# Editing a nanobody against Hafnia type-1A pilin

The target is type-1A pilin from Hafnia: MSLNKSVLCLALSLAAFSQCSMAKDGTINFTGSIVESPCVVSRDTQYQDVNLGEVQSSTFVQAKDTSAFKDFNIDLEECNTTTLKNANVTFRGTSDDIDTDLLAVGGEAGAAKGVGIEITDQSGAIVSMNKASSDMSLVNGQNILYFKARYKATKVPVVSGHANAQADFQIAYK

The starting nanobody, numbered sequentially along its chain, is: QVQLVESGGGLVQAGGSLRLSCAASGSISSLPGIGWYRQAPGKQRELVAAILSSGRTIYADSVKGRFTLSRDNAKNTVYLQMNSLKPEDTAVYYCNVPQELEYWGQGTQVTVSS

Here is the predicted structure of the unmutated complex.
Amino acid sequence: MSLNKSVLCLALSLAAFSQCSMAKDGTINFTGSIVESPCVVSRDTQYQDVNLGEVQSSTFVQAKDTSAFKDFNIDLEECNTTTLKNANVTFRGTSDDIDTDLLAVGGEAGAAKGVGIEITDQSGAIVSMNKASSDMSLVNGQNILYFKARYKATKVPVVSGHANAQADFQIAYK
Amino acid sequence: QVQLVESGGGLVQAGGSLRLSCAASGSISSLPGIGWYRQAPGKQRELVAAILSSGRTIYADSVKGRFTLSRDNAKNTVYLQMNSLKPEDTAVYYCNVPQELEYWGQGTQVTVSS
């Protein structure tokens, strides 16, 4: 019984010393990182509207019919190409239910049905939603990443209505 | 496989003007755009100005207000009008298609004397 009391007092004393780290009253952890982006996305293209225009539903006679292309760009500034000389772009958003390469439009009452938005690079190669584009060469300083967009029918007849969509983009440097 | 050929360079006094030409072997209306790039001695190549298929133009800050792009689709040629030239504009000037920058022509030398 006394041995157990002595061990208990000694254990409490050791616990008190352990919690009494008398070199300090507390700890604050600072976390974060310093990163260097190879380029800066221009403000004018970081947040942009692309007007695909008004397209007659009669344009779409069969699936995979398309509207005319509209051009848009992502402009890069202050690029440092000493080590990383290429970029690719991923457009992130909701894919069309029928053609998952396309950006879904609508989802609201009165939205158009049977179309999605196709994004391509400058050569006309499809840039599928949520997948990286082909690599594009960069120069030091300013660069222009060129894309095209259009409506593409997934099912006919196309139901007229608002055909709006939103996508985010992410740039990978290599 | 459109080939681009630069011309119109030369020696000019500061404050002078030059007009560079970028002649294409095929239709420029089928290209996404044409950009002018330059490389000064000891420096990396940089974009000077570009004209996109939409007609939109982009200029480096160092040349805004002094350089003007124009396009003649019938002649398949893009022009860079360079006014108020400065010694720091001395470089070899190249034209190319933006984001297809693996291959470069001979360029055209522009030399601006003070």

Every structure and binding outcome here is computed rather than measured.

1. P32F/L101M edits the binder's Pro32 in CDR1, which rests against target Gln122 and Tyr146, and Leu101 in CDR3, which grazes target Ser137. The variant's engagement with the target likely fades relative to the starting design, our first parent sequence. No reliable bound structure emerges, so neither edit can be singled out.

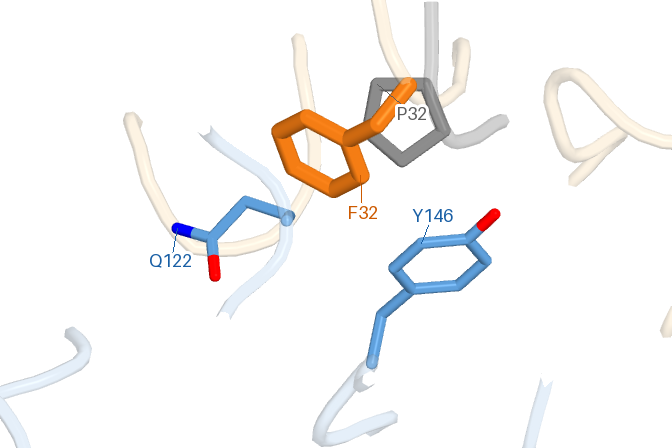
P32F is shown with the old side chain in gray, the new one in orange, and target Gln122 and Tyr146 in blue. Each close-up shows one of several predicted models, with close polar atoms joined by dashes; the text counts only contacts that most of the models share.

2. Q99N/L101A shortens two CDR3 side chains, including Gln99, which touches target Gln122 and Met136 and hydrogen-bonds to the Tyr146 backbone. The variant should bind less tightly than the parent sequence. Its placement is uncertain, leaving the cause open.

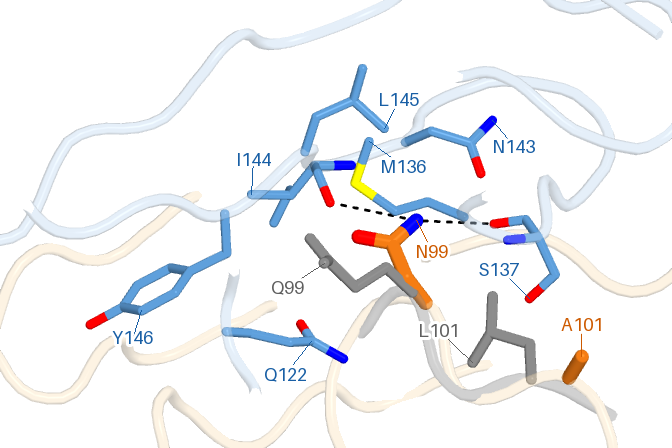
Q99N/L101A is shown near target Gln122, Met136, Ser137 and Tyr146.

3. E100Q removes the charge from a CDR3 glutamate that hydrogen-bonds to target Gln122. Per the model, binding moves downward. Glutamine can also form hydrogen bonds, and there is no dependable structure to explain the drop.

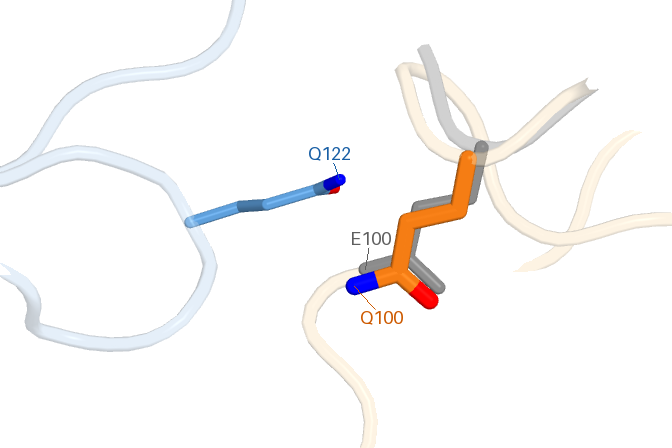
E100Q is shown beside target Gln122.

4. Let's talk about A50S/S53P in CDR2, where Ala50 brushes target Ile144 and Ser53 hydrogen-bonds to target Asp71 and Tyr146. The pair is predicted to hurt binding. The new contacts are unresolved, but proline lacks both a hydroxyl and a backbone NH, which may matter beside an aspartate.

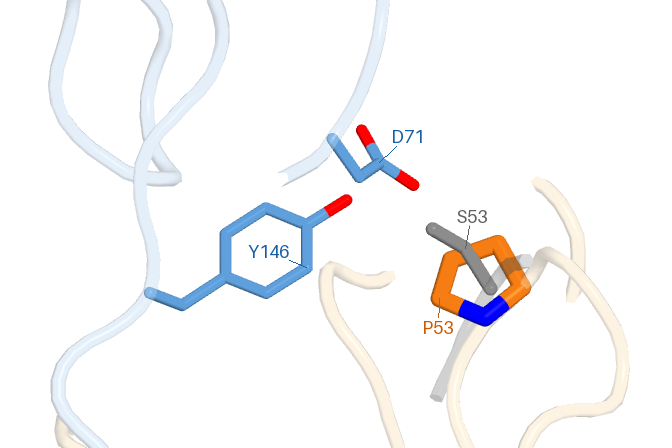
S53P is overlaid on the parent's pose near target Asp71 and Tyr146.

5. A50N/S54D changes two CDR2 residues in light contact with target Ile144 and Asp71, respectively. Bearing these edits, the binder is expected to bind less strongly. It cannot be placed with confidence, so repulsion between the new aspartate and target Asp71 is only a guess.

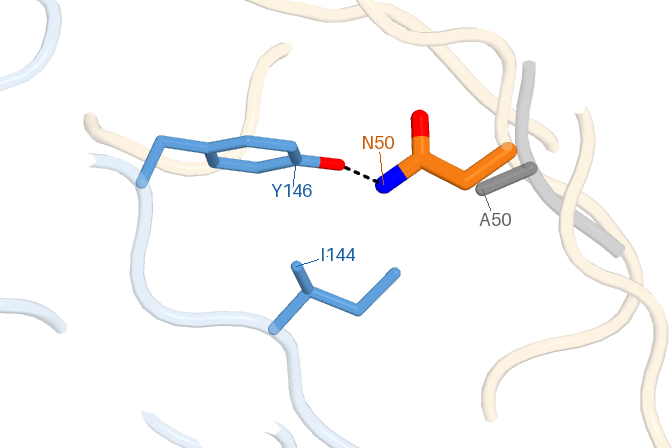
A50N is shown with target Ile144 and Tyr146.

6. S53D/P98W replaces the serine bonded to target Asp71 and a CDR3 proline lying against target Ile144. The pair makes for a worse predicted binder. With no trustworthy pose, both charge repulsion and tryptophan's bulk remain possible causes.

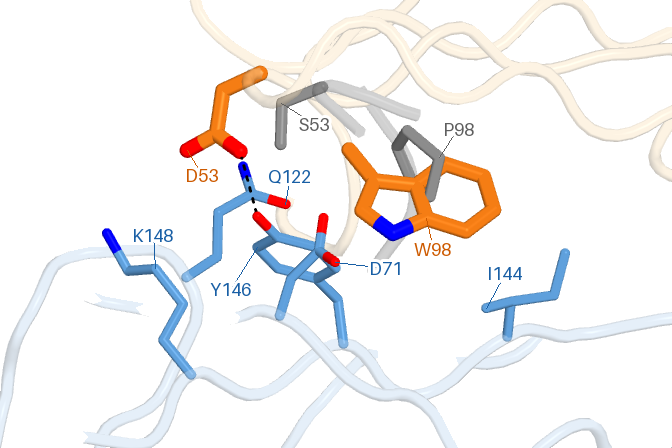
S53D/P98W is shown among target Asp71, Gln122, Ile144 and Tyr146.

7. L52D/R56K edits CDR2, where Leu52 sits against target Ile144 and Arg56 forms a salt bridge with target Asp75. Engagement likely intensifies greatly, and this variant becomes the parent sequence. Asp52 meets target Tyr146 and Asp71, despite sharing the latter's charge, while Lys56 only skims target Asn73. The binder's Gly33 backbone now bonds to target Gln122, and its Pro98 reaches target Tyr146, though binder Pro32 loses its packing and Ser53 one hydrogen bond. The loops may settle better overall, but neither edit is tested alone.

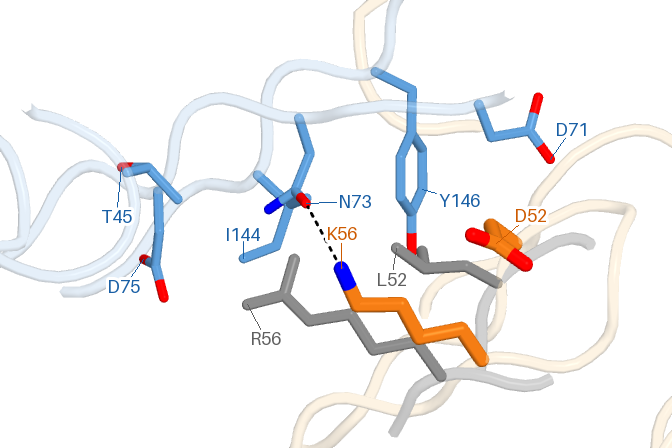
L52D/R56K is shown near target Asp71, Asn73, Asp75, Ile144 and Tyr146.

8. S53G/V97Q edits the serine still bonded to target Asp71 and a CDR3 valine grazing target Gln122. The variant should bind less tightly than the new parent sequence. Gly53 loses the hydrogen bond and Gln97 adds no firm contact, suggesting an uncompensated loss.

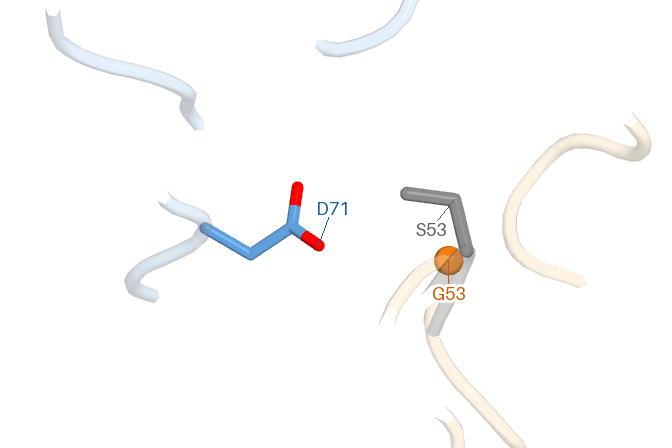
S53G is shown beside target Asp71.

9. P32A/L101Y changes Pro32, now scarcely touching target Gln122, and Leu101, which leans on target Ser137. Per the model, binding declines. Ala32 contacts target Gln122 and Tyr146, and Tyr101 spans target Ser137 to Val139. However, binder Gln99 lets go of target Tyr146, and framework Trp104 leaves target Val139, so the new contacts may displace more useful ones.

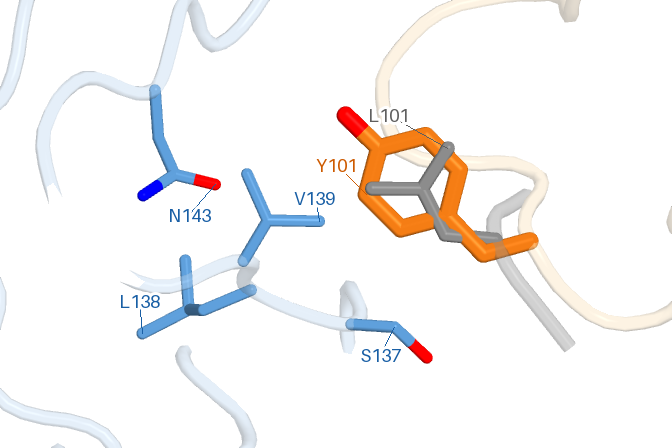
L101Y is shown along target Ser137, Leu138 and Val139.

10. Consider S54N/V97K, where Ser54 bonds through its backbone to target Asp71 and Val97 lightly touches target Gln122. The pair is predicted to hurt binding. Both new residues make only glancing contact, so the lost backbone bond is a plausible cause.

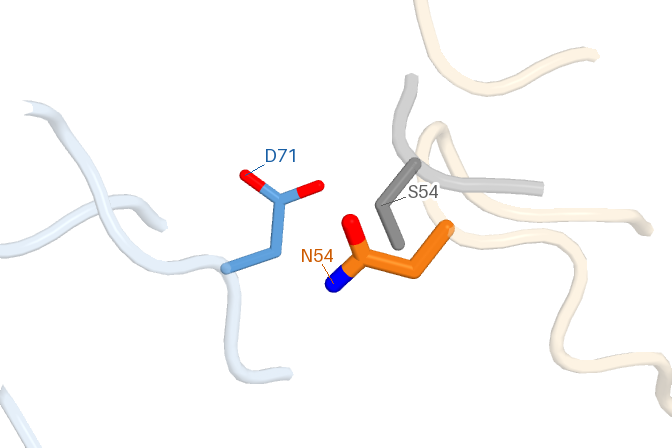
S54N is shown beside target Asp71.

11. Q99G removes a side chain that lies against target Met136, Leu145 and Tyr146 and bonds to the Tyr146 backbone. Bearing this edit, the binder is expected to bind more strongly, and it becomes the parent sequence. Gly99 forms a backbone-to-backbone hydrogen bond with target Ser137, and binder Leu101 gains contact with target Leu138. Small, flexible glycine probably lets CDR3 lie closer to this target loop.

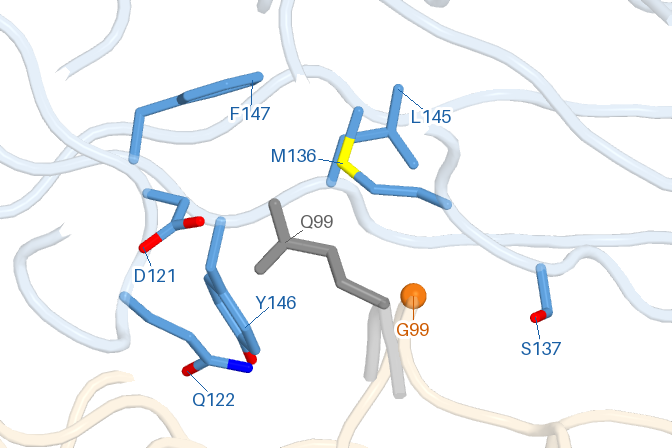
Q99G is shown among target Met136, Ser137, Leu145 and Tyr146.

12. D52E/S54G lengthens the aspartate resting on target Asp71 and Tyr146 and trims the serine whose backbone bonds to Asp71. Against the target, this makes for a far worse predicted binder. Glu52 lands near another negative charge, target Asp75, and Gly54 has no lasting contact. Binder Pro32 and Gln44 gain contacts, but Gly33 loses its bond to target Gln122, suggesting a shift to a poorer fit.

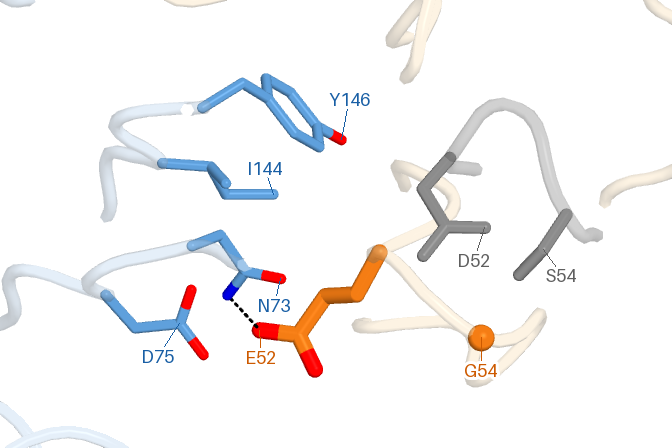
D52E/S54G is shown near target Asn73, Asp75 and Tyr146, with the parent overlaid on the variant's pose.

13. L101W/E102S edits two CDR3 residues that hydrogen-bond to target Ser137, Leu101 doing so through its backbone. The variant's engagement likely fades. Trp101 covers target Ser137 to Val139, but both bonds disappear, Ser102 finds no steady partner, and binder Glu100 approaches the like-charged target Asp121. The extra surface apparently fails to repay these costs.

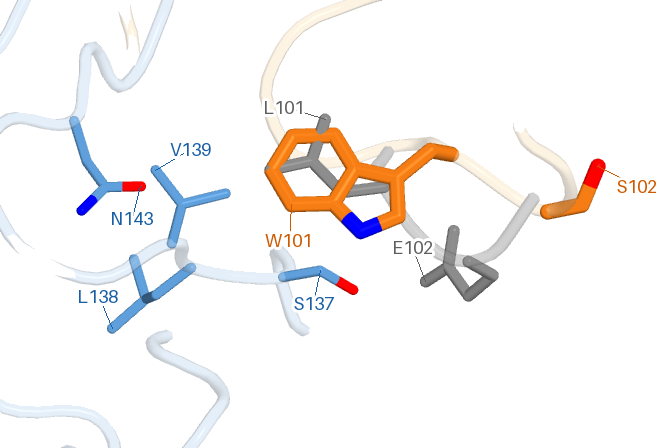
L101W/E102S is shown along target Ser137, Leu138 and Val139.

14. P32L/E100F replaces two residues that only brush target Gln122 and Ser137, respectively. The variant should bind more tightly, and it becomes the parent sequence. Leu32 and Phe100 both press against target Gln122, with Phe100 also covering target Ser123. Binder Ala50 meets target Tyr146, and the backbones of binder Leu31 and Ile51 bond to target Lys148 and Tyr146, respectively. Better packing and the removal of a negative charge near target Asp121 may both contribute.

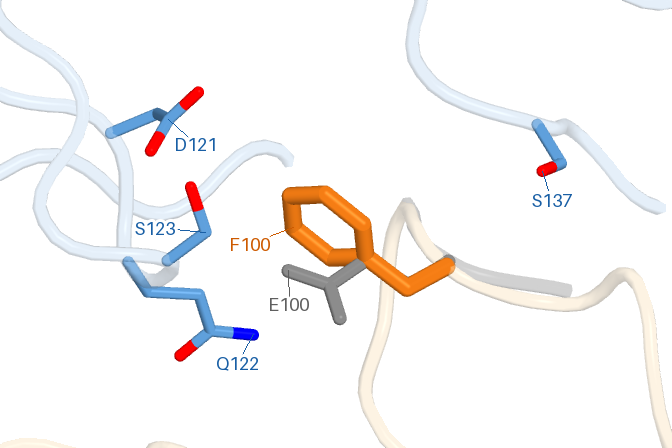
E100F is shown near target Asp121, Gln122 and Ser123.

15. G99Y/F100Y replaces the glycine bonded to target Ser137 and the phenylalanine covering target Gln122 and Ser123. Per the model, binding moves sharply downward. Tyr99 bonds to target Asp121 and touches Gln122, Ser134 and Met136, but gives up the Ser137 bonds. Tyr100 hardly reaches the target, and CDR2 loses contacts too. Added bulk may push the binder out of its close fit.

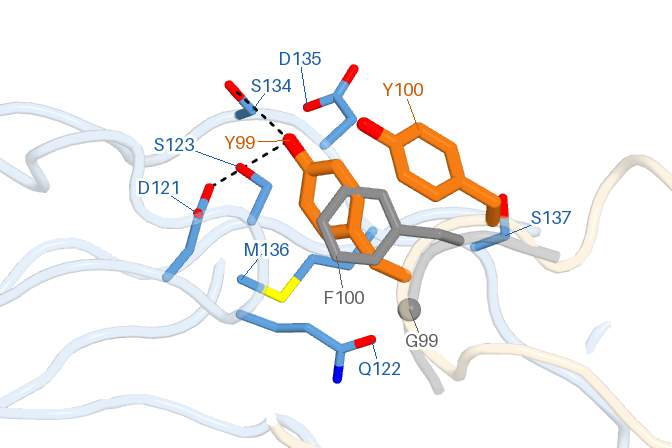
G99Y/F100Y is shown among target Asp121, Gln122, Ser123, Met136 and Ser137.

16. Let's talk about L32K/F100L, which changes both hydrophobic residues recently placed against target Gln122. It is predicted to hurt binding badly. Leu100 still touches target Gln122, while Lys32 forms a salt bridge with target Asp71. Binder Gln44 and Ser53 gain contacts, but Leu31 and Gly33 lose their backbone bonds. The salt bridge may draw CDR1 away from a better position.

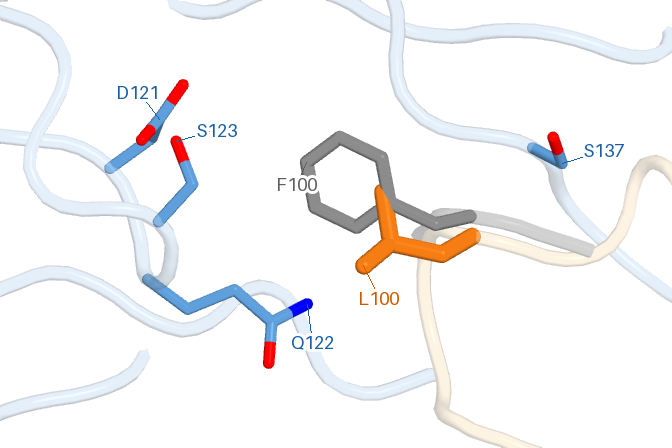
F100L is shown near target Gln122 and Ser123.

17. P98K/F100Y edits Pro98, which rests on target Tyr146 and bonds through its backbone to target Gln122, along with the phenylalanine over target Gln122 and Ser123. Bearing these edits, the binder is expected to bind far less strongly. No reliable structure shows why, though losing proline's rigidity could unsettle CDR3.

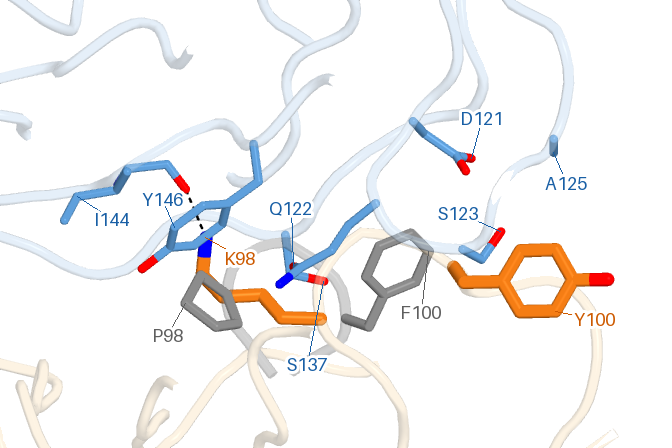
P98K/F100Y is shown near target Gln122, Ser123 and Tyr146.

18. G33R/G99E puts long, charged side chains on two glycines whose backbones bond to target Gln122 and Ser137, respectively. This makes for a far worse predicted binder. Its contacts cannot be assigned, but such close backbone approaches probably leave little room for side chains.

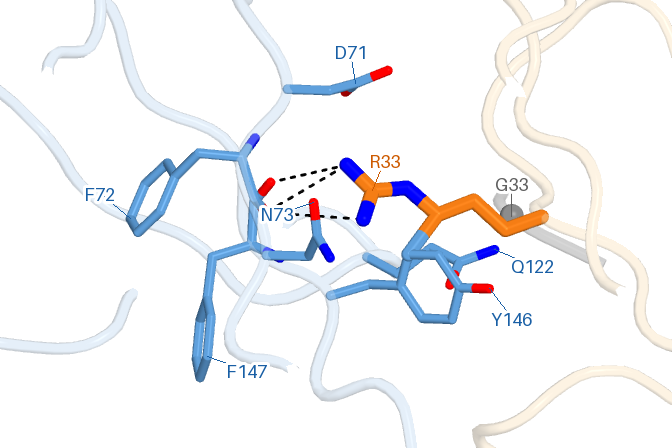
G33R is shown among target Asp71, Gln122 and Tyr146.

The best design is variant 14, which carries P32L/L52D/R56K/Q99G/E100F and is predicted to bind far better than the start, with a confidently modelled interface: QVQLVESGGGLVQAGGSLRLSCAASGSISSLLGIGWYRQAPGKQRELVAAIDSSGKTIYADSVKGRFTLSRDNAKNTVYLQMNSLKPEDTAVYYCNVPGFLEYWGQGTQVTVSS

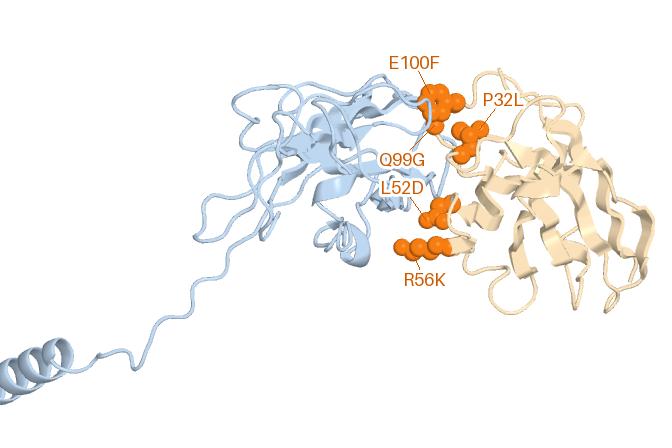
The final complex is shown with the target in pale blue, the binder in pale orange, and side chains that differ from the start as orange spheres.

The predictions favor a binder that brings its backbone close to target Gln122, Ser137, Tyr146 and Lys148. In the binder, that means glycine at 33 and 99, proline at 98, and hydrophobic Leu32 and Phe100 against target Gln122. Binder Leu101 and Glu102 hold the target's Ser137 loop. CDR2 does best with short polar residues near target Asp71, namely Asp52 (introduced with Lys56), Ser53 and Ser54. Unedited binder residues supply further packing, with Tyr37 and Trp104 on target Val139, and Leu47 and Ile58 on target Ile144.

The predictions disfavor bulk at binder positions 33 and 99, large aromatics at 101, tyrosine at 100, lysine at 32, a longer acid at 52, and replacing Ser53 or Ser54. Most of these warnings come from paired edits, so individual blame is uncertain. Across several variants, new side-chain contacts do not appear to make up for lost backbone hydrogen bonds.